# A two-helix binder on the sheet of adenosylmethionine decarboxylase

An open β-sheet asks a binder to cover greasy side chains while accommodating the polar ones between them. On adenosylmethionine decarboxylase from Candidatus Poseidoniales, the site mixed histidines, acids and lysines with aliphatic and aromatic groups, and a 63-residue minibinder laid two helices across it. Nothing was measured here: all structures and outcomes came from a model that predicts structure.

Target: MANAHGVHILADYTGFFPKLDNTGEWILSLMEQVIDESTANRVHSHIEEFDGTSSPPGFAAVVLLDESHLTAHCYSEKGWLSIDCFTCGSTNPGAIIDAMHSAIQDASPGIKLEKRKTEARFTNG

Starting binder: MSDERKEQLIEDLKEDFAESYRSQLELFGEESENGGEDDTEDIEAMYQNDLRVADKIYEKLMQ

Predicted complex (target, then binder):
């Protein structure tokens, strides 16, 4: 019998073209705010900007929680945005994704949710 | 935070980067209905960037 380690929720969007001066910074700040308003404890924040030299331009933002994470990927020229949340313990990843969705939709009204998927993560143990 | 917990955080992150990569391939790869071009190479390049980001975060956590 497999024991669940945690729950992963992903949400993939198209049409993400917010009218912001620094979209990556905005996304990371939003992620930190959503996490800080949740029951989770933030451990680390990181954002990496990609200039298009060896990969598509965009960014990857990561907020680590105690035994959990929230991430965002953006392909800036294509308007793709991917949000991922993995939690174990009592933190509700659905609530985190819902809060992210509401703010993202307000900032980029033309955005379209293409896929949302929930998966349990199991360990051998 | 113990080193074991830091390592687990990074392993979980990498697992989800891989899942996101697979999801993006399903949406935008060879069979994407939205584009004329196959975006598989761009998606793979971004996944490699994600792996480098995870390693960079790990190094900072282990300092």
């Amino acid at each position: 019998m497999a024991n669940a380690h945690g729950v992963h929720i992903l949400a993939d969007y198209t049409g993400f073209f917010p009218k912001l001066d620094n979209t990556g910074e905005w996304i990371l700040s939003l992620m930190e705010q959503v996490i800080d308003e949740s029951t989770a404890n933030r451990v680390h924040s990181h954002i990496e900007e990609f200039d298009g030299t060896s990969s598509p331009p965009g960014f990857a933002a990561v907020v680590l929680l105690d035994e959990s994470h929230l991430t965002a990927h953006c392909y800036s020229e294509k308007g793709w945005l991917s949000i991922d949340c993995f939690t174990c313990g009592s933190t509700n990843p659905g609530a985190i994704i819902d809060a992210m969705h509401s703010a993202i939709q307000d900032a980029s009204p033309g955005i379209k949710l293409e896929k949302r998927k929930t998966e349990a993560r199991f360990t051998n143990g | 935070m113990s080193d074991e917990r830091k390592e687990q955080l990074i392993e979980d992150l990498k697992e989800d980067f891989a899942e996101s990569y697979r999801s993006q391939l399903e949406l935008f790869g060879e069979e994407s209905e939205n584009g004329g071009e196959d975006d598989t190479e761009d998606i793979e390049a971004m996944y490699q960037n994600d792996l480098r980001v995870a390693d960079k975060i790990y190094e900072k956590l282990m300092q």

Each design was made from, and compared with, the template, meaning the best sequence so far. Substitutions are always in the binder, and three-letter names refer to the target unless marked otherwise.

## Contacts across both helices

Design 1 changed leucine 9 to tyrosine, aspartate 16 to methionine, aspartate 50 to lysine and isoleucine 57 to leucine. The originals had, respectively, touched Glu67, bonded to His69 and Arg121, hydrogen-bonded to His73, and rested on His44, His46 and Val62. The calculation strongly disfavored the set. Lysine paired with Asp84, but methionine gave up the polar bonds and leucine left both histidines, losses that may have outweighed the gain.

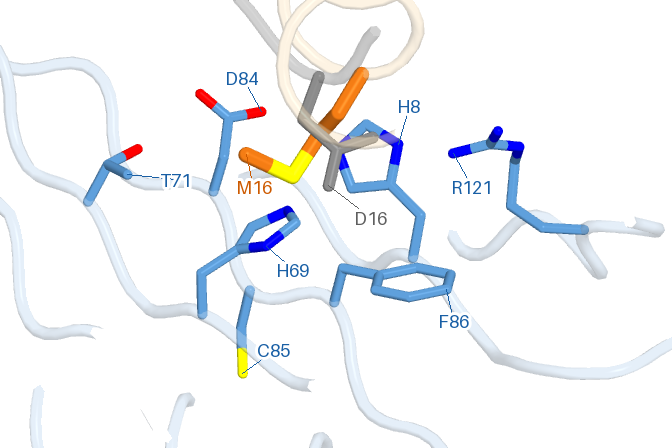
Aspartate 16 to methionine near His69, Asp84 and Arg121, with the old side chain gray, the new one orange and target residues blue. Each close-up shows one of several predicted models, with close polar atoms joined by dashes; the text goes by what most predictions agree on, which may be fewer bonds.

In design 2, glutamine 24 to arginine and leucine 27 to proline accompanied aspartate 42 to isoleucine and asparagine 49 to leucine. The old side chains had met Tyr75, the Asp12/Glu114/Lys115 patch, Pro56 and Phe50/Ser55, in that order. By the model, binding became less likely. Arginine formed salt bridges with Asp12 and Asp84, but proline held no lasting contact and may have strained the helix.

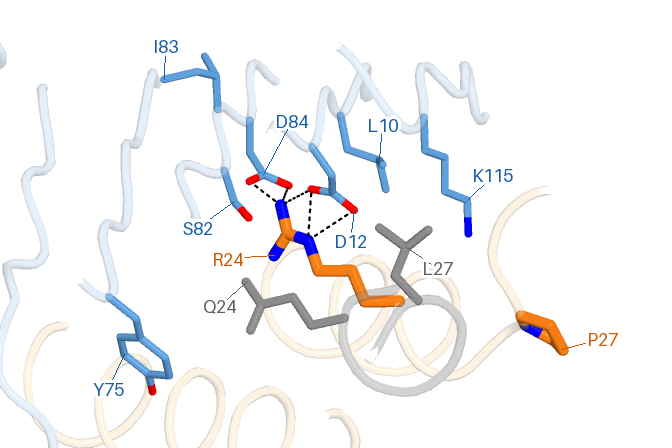
Glutamine 24 to arginine and leucine 27 to proline, near Asp12, Tyr75, Asp84 and Lys115.

Design 3 combined aspartate 12 to tryptophan, serine 23 to alanine, alanine 45 to tyrosine and leucine 61 to asparagine. Aspartate had hydrogen-bonded to His5, and serine to Asp12 and Lys115; alanine had touched Ser55, and leucine His44. This was predicted to be very harmful. Tryptophan reached Glu67, Phe86 and Cys88, while alanine kept only Leu10. Added bulk or lost hydrogen bonds could have been responsible.

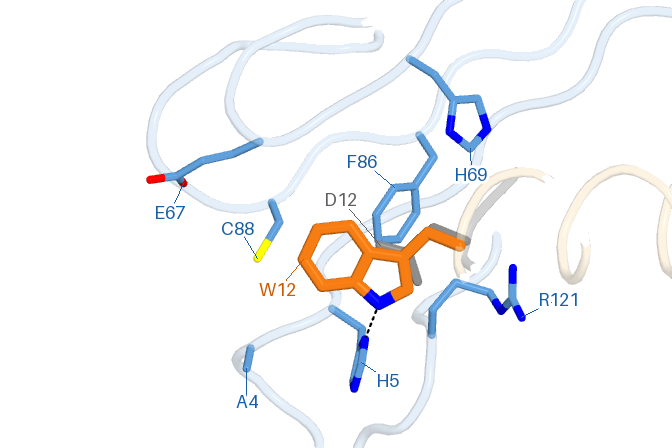
Aspartate 12 to tryptophan beside His5, Glu67, Phe86 and Cys88.

Design 4 took aspartate 12 to isoleucine, glutamate 19 to isoleucine, glutamine 24 to glutamate and phenylalanine 28 to tyrosine. These had contacted His5/Phe86, His8/Lys117, Tyr75 and Thr14/Trp80, respectively. The calculation favored the combination, and it became the template. The isoleucines lay against Phe86 and His8, glutamate hydrogen-bonded to His73, Tyr75 and Ser82 despite nearby Asp12, and tyrosine added a bond to the Tyr13 backbone. Removing the acid at 19 cost a salt bridge but may have relieved repulsion from Glu119. No substitution could be credited alone.

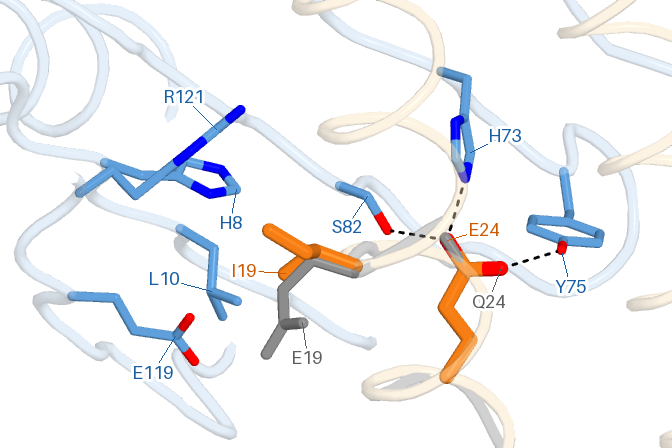
Glutamine 24 to glutamate and glutamate 19 to isoleucine, with His8, His73, Tyr75, Ser82 and Glu119.

## The edge around His44

Design 5 introduced glutamate 26 to glutamine, asparagine 49 to proline, isoleucine 57 to methionine and leucine 61 to isoleucine. Glutamate had paired with Lys115, asparagine had bonded to Ser55, and both aliphatic residues had touched His44. The model made this binder much less likely to bind. Positions 57 and 61 gained Leu64, but the salt bridge and the Ser55 bond disappeared, and proline plausibly disturbed the second helix.

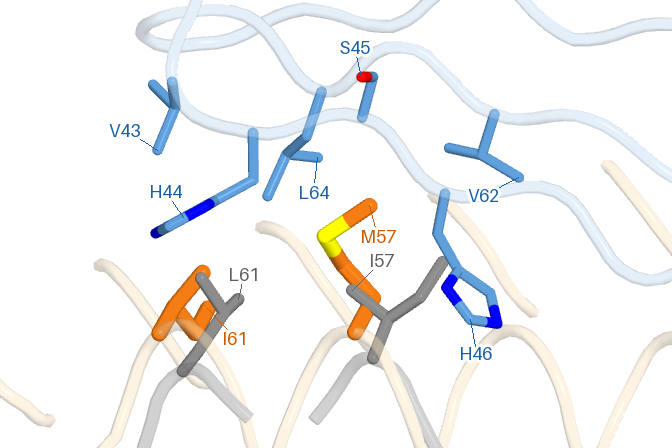
Isoleucine 57 to methionine and leucine 61 to isoleucine, near His44, His46, Val62 and Leu64.

Design 6 shortened leucine 61 to alanine, trimming a side chain that had leaned on His44. This was predicted to be harmless, though not helpful, and the template stayed. Alanine only grazed His44 and Leu64, suggesting that this terminal contact contributed little.

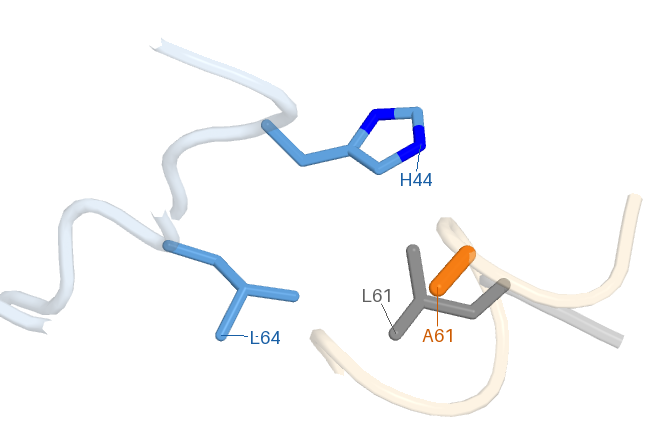
Leucine 61 to alanine beside His44 and Leu64.

## The first helix over the strands

Design 7 changed glutamate 24 to leucine, replacing the hydrogen-bond partner of His73, Tyr75 and Ser82. The calculation disfavored it. Leucine merely brushed Asp12 and Ser82, so those bonds were apparently worth the cost of placing an acid near Asp12.

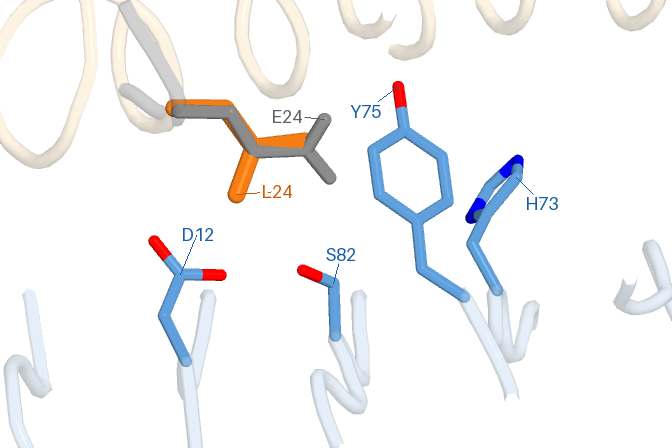
Glutamate 24 to leucine among Asp12, His73, Tyr75 and Ser82.

In design 8, leucine 27 to lysine altered the residue covering Asp12, Glu114 and Lys115. The predicted effect was harmful. Lysine retained only Glu114 and formed no salt bridge. Although charged, this patch seemed to prefer a hydrocarbon cover.

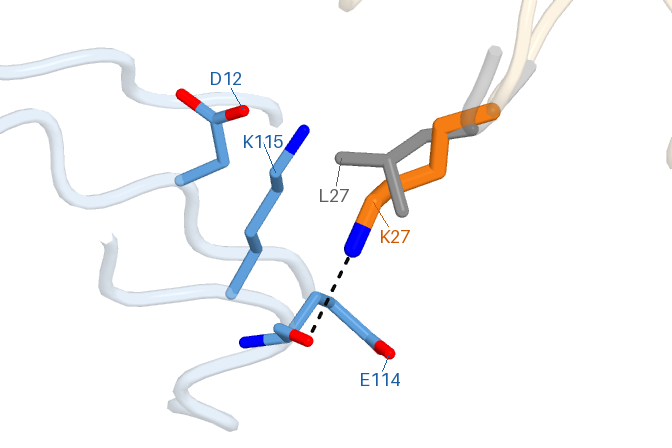
Leucine 27 to lysine near Asp12, Glu114 and Lys115.

Design 9 changed aspartate 16 to serine, where the acid had touched His8 and hydrogen-bonded to His69. The binder was more likely to bind, by the model, and took over as template. Serine bonded to both His69 and Arg121, and the binder's Ile12 and Ile19 also gained contact with that arginine. A small, neutral hydroxyl probably fitted better than a carboxylate so near Asp84.

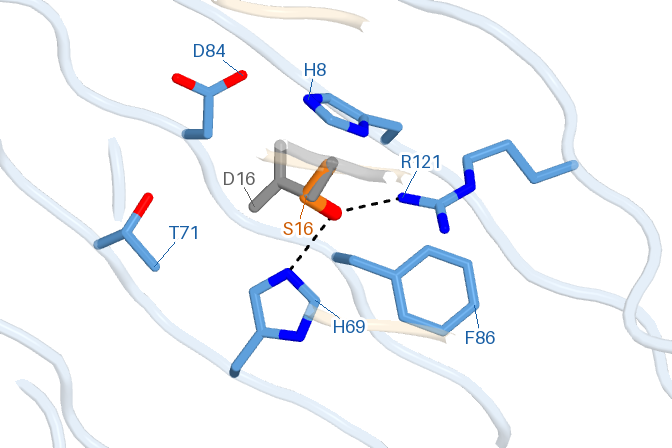
Aspartate 16 to serine near His8, His69, Asp84 and Arg121.

Design 10 turned tyrosine 28 to glutamate, exchanging a ring that had lain against Thr14 and Trp80. The calculation came out strongly against it. Glutamate found no stable partner, and distant contacts with Arg121 were lost too. The ring had probably anchored this end of the helix.

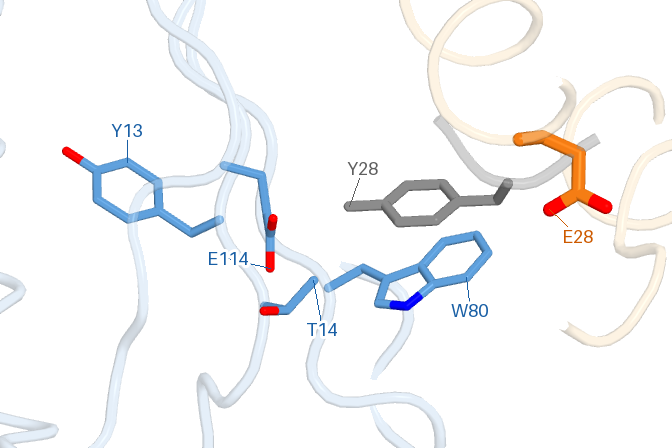
Tyrosine 28 to glutamate beside Thr14, Trp80 and Glu114.

## Between Val62 and Trp80

Design 11 combined leucine 13 to asparagine, serine 23 to methionine and tyrosine 28 to arginine. Leucine had covered Val62 and His69, serine had bonded to Asp12 and Lys115, and tyrosine had met Thr14 and Trp80. Binding was much less likely in the model. Methionine spread from Leu10 to Lys117, but asparagine scarcely reached its neighbors and arginine kept only Trp80. Poorer packing at 13 and 28 was a plausible cause.

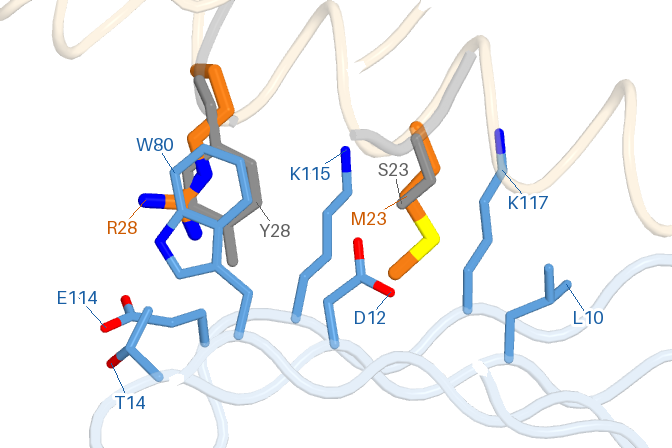
Serine 23 to methionine and tyrosine 28 to arginine, with Leu10, Asp12, Trp80 and Lys115.

Design 12 made one substitution, leucine 13 to glutamine, over Val62 and His69. It was predicted to be harmful. Glutamine kept both contacts and added a hydrogen bond to Thr71, which perhaps failed to repay the burial of an amide against valine.

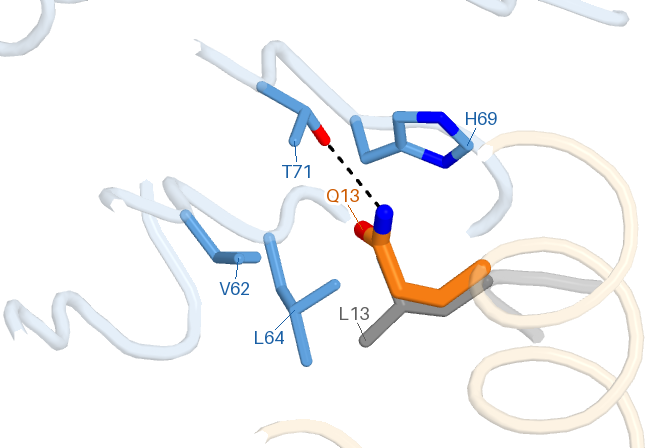
Leucine 13 to glutamine among Val62, His69 and Thr71.

Design 13 brought phenylalanine 17 to arginine, serine 20 to aspartate and leucine 27 to isoleucine. Phenylalanine had touched Thr71, serine had bonded to Asp84, and leucine had spanned Asp12, Glu114 and Lys115. The calculation disfavored the result. Arginine bonded to His73, but isoleucine lost Asp12, and the new aspartate faced Asp84, where repulsion probably added to the penalty.

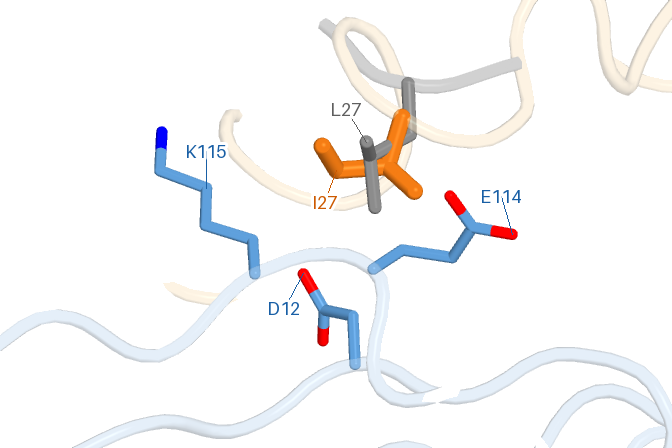
Leucine 27 to isoleucine near Asp12, Glu114 and Lys115.

Design 14 joined leucine 9 to tryptophan, isoleucine 19 to methionine, glutamate 24 to leucine and lysine 56 to arginine. The old residues had engaged Glu67, His8/Arg121, His73/Tyr75/Ser82 and Glu48, respectively. A large harmful effect was predicted. Tryptophan made broad contact around Leu64 and Glu67, and arginine preserved the Glu48 salt bridge. Methionine left Arg121, however, and leucine again removed the hydrogen bonds at 24, probably explaining part of the decline.

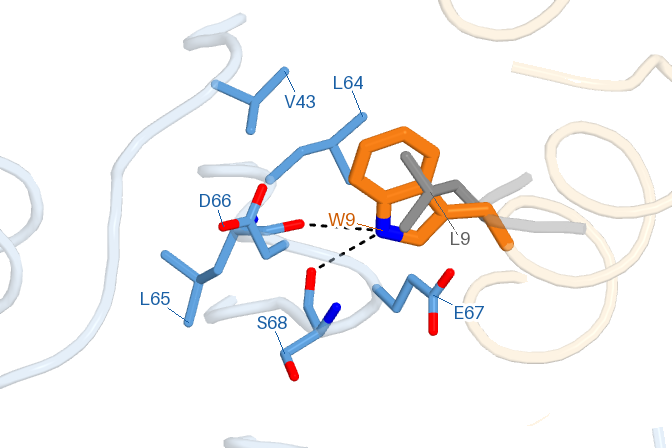
Leucine 9 to tryptophan beside Val43, Leu64, Leu65 and Glu67.

Design 15 changed serine 23 to glutamine, tyrosine 28 to phenylalanine and aspartate 50 to leucine. Serine had bonded to Asp12 and Lys115, tyrosine had rested on Thr14 and Trp80, and aspartate had bonded to His73. The set was predicted to be helpful and was carried forward as the template. Glutamine kept a bond to Asp12 while lying along Leu10 and Lys115, phenylalanine also reached Glu114, and leucine sat against His73. Better surface coverage may have helped, though the individual shares were unresolved.

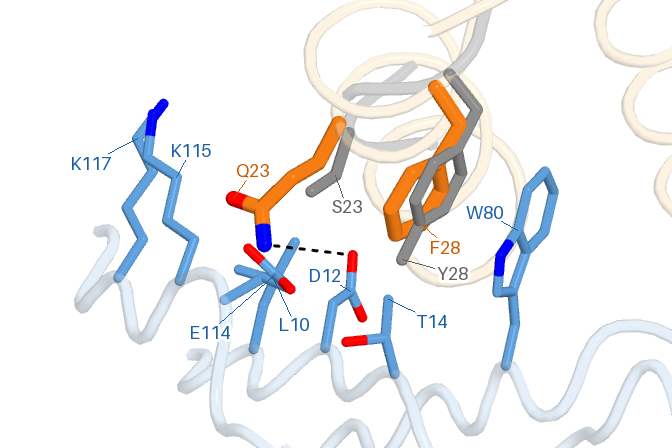
Serine 23 to glutamine and tyrosine 28 to phenylalanine, with Leu10, Asp12, Trp80 and Glu114.

## The central histidines and the periphery

Design 16 comprised glutamate 15 to asparagine, serine 16 to tyrosine, asparagine 49 to tryptophan and isoleucine 57 to asparagine. Their predecessors had engaged Arg121, His69/Arg121, Phe50/Ser55 and His46/Val62, in turn. The calculation heavily disfavored this design. The model could not place the binder reliably, so no new contacts could be read. Crowding at 16 was one possible cause.

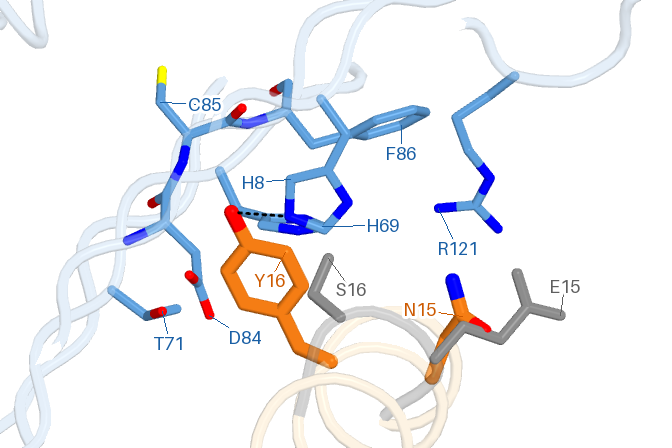
Serine 16 to tyrosine and glutamate 15 to asparagine, near His69, Phe86 and Arg121.

Design 17 changed leucine 9 to asparagine, leucine 13 to tyrosine, glutamate 24 to histidine and phenylalanine 28 to histidine. The leucines had touched Glu67 and Val62/His69, glutamate had bonded to His73, Tyr75 and Ser82, and phenylalanine had met Thr14, Trp80 and Glu114. By the model, it was far less likely to bind. Histidine 24 kept only His73, without hydrogen bonding, and histidine 28 only Trp80, so two anchors were probably weakened together.

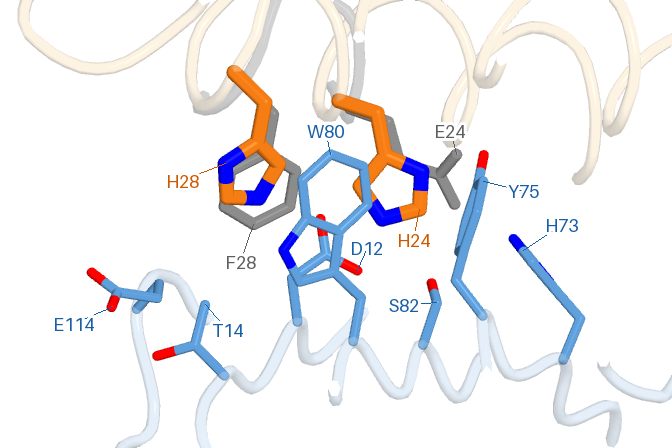
Glutamate 24 to histidine and phenylalanine 28 to histidine, with His73, Tyr75, Trp80 and Ser82.

Design 18 changed tyrosine 47 to asparagine, at a position lacking any persistent target contact. The predicted effect was neutral, and the template was retained. Asparagine also stayed clear of the target, consistent with a position outside the interface.

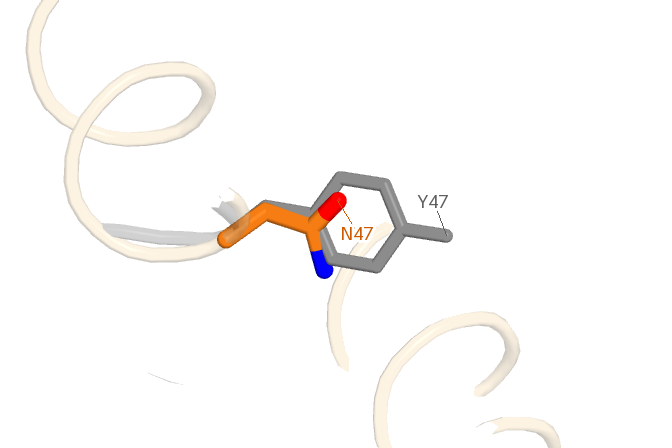
Tyrosine 47 to asparagine, with no target residue near enough to be shown.

## What the site favored

Design 15 was the best overall, strongly favored over the start and with a confidently predicted interface. It carried isoleucines at 12 and 19, serine at 16, glutamine at 23, glutamate at 24 and leucine at 50, while position 28 had returned to phenylalanine.

Final binder: MSDERKEQLIEILKESFAISYRQELELFGEESENGGEDDTEDIEAMYQNLLRVADKIYEKLMQ

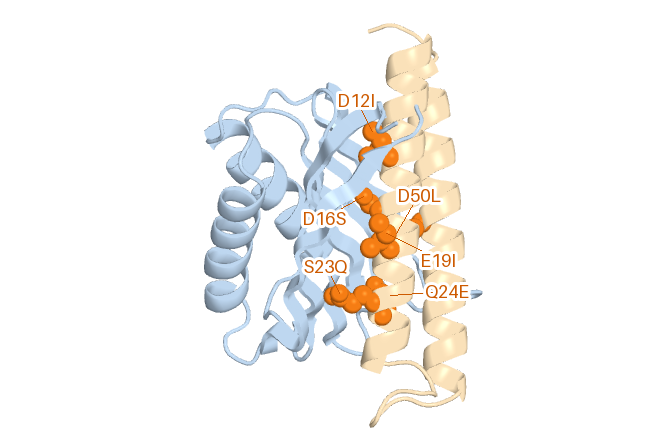
The final complex, with the target pale blue, the binder pale orange and side chains differing from the start as orange spheres.

Single substitutions gave the clearest guidance, and pointed to the first helix. The predictions favored leucine at 13 over Val62 and His69, a small hydroxyl at 16 between His69 and Arg121, and glutamate at 24 to bond with His73, Tyr75 and Ser82. They also favored leucine at 27 across Asp12, Glu114 and Lys115, and phenylalanine or tyrosine at 28 against Trp80. Aliphatic residues at 12, 19 and 50 and glutamine at 23 were supported only in combinations, while 47 and 61 tolerated smaller side chains.

The calculations argued against an amide at 13, leucine at 24, lysine at 27 and an acid at 28. With less certainty, they discouraged helical prolines, bulk at 16 and an acid at 20 facing Asp84. Extra contacts alone did not ensure better predicted binding; the favored designs matched nonpolar surfaces with nonpolar side chains and gave the sheet's polar groups well-placed partners.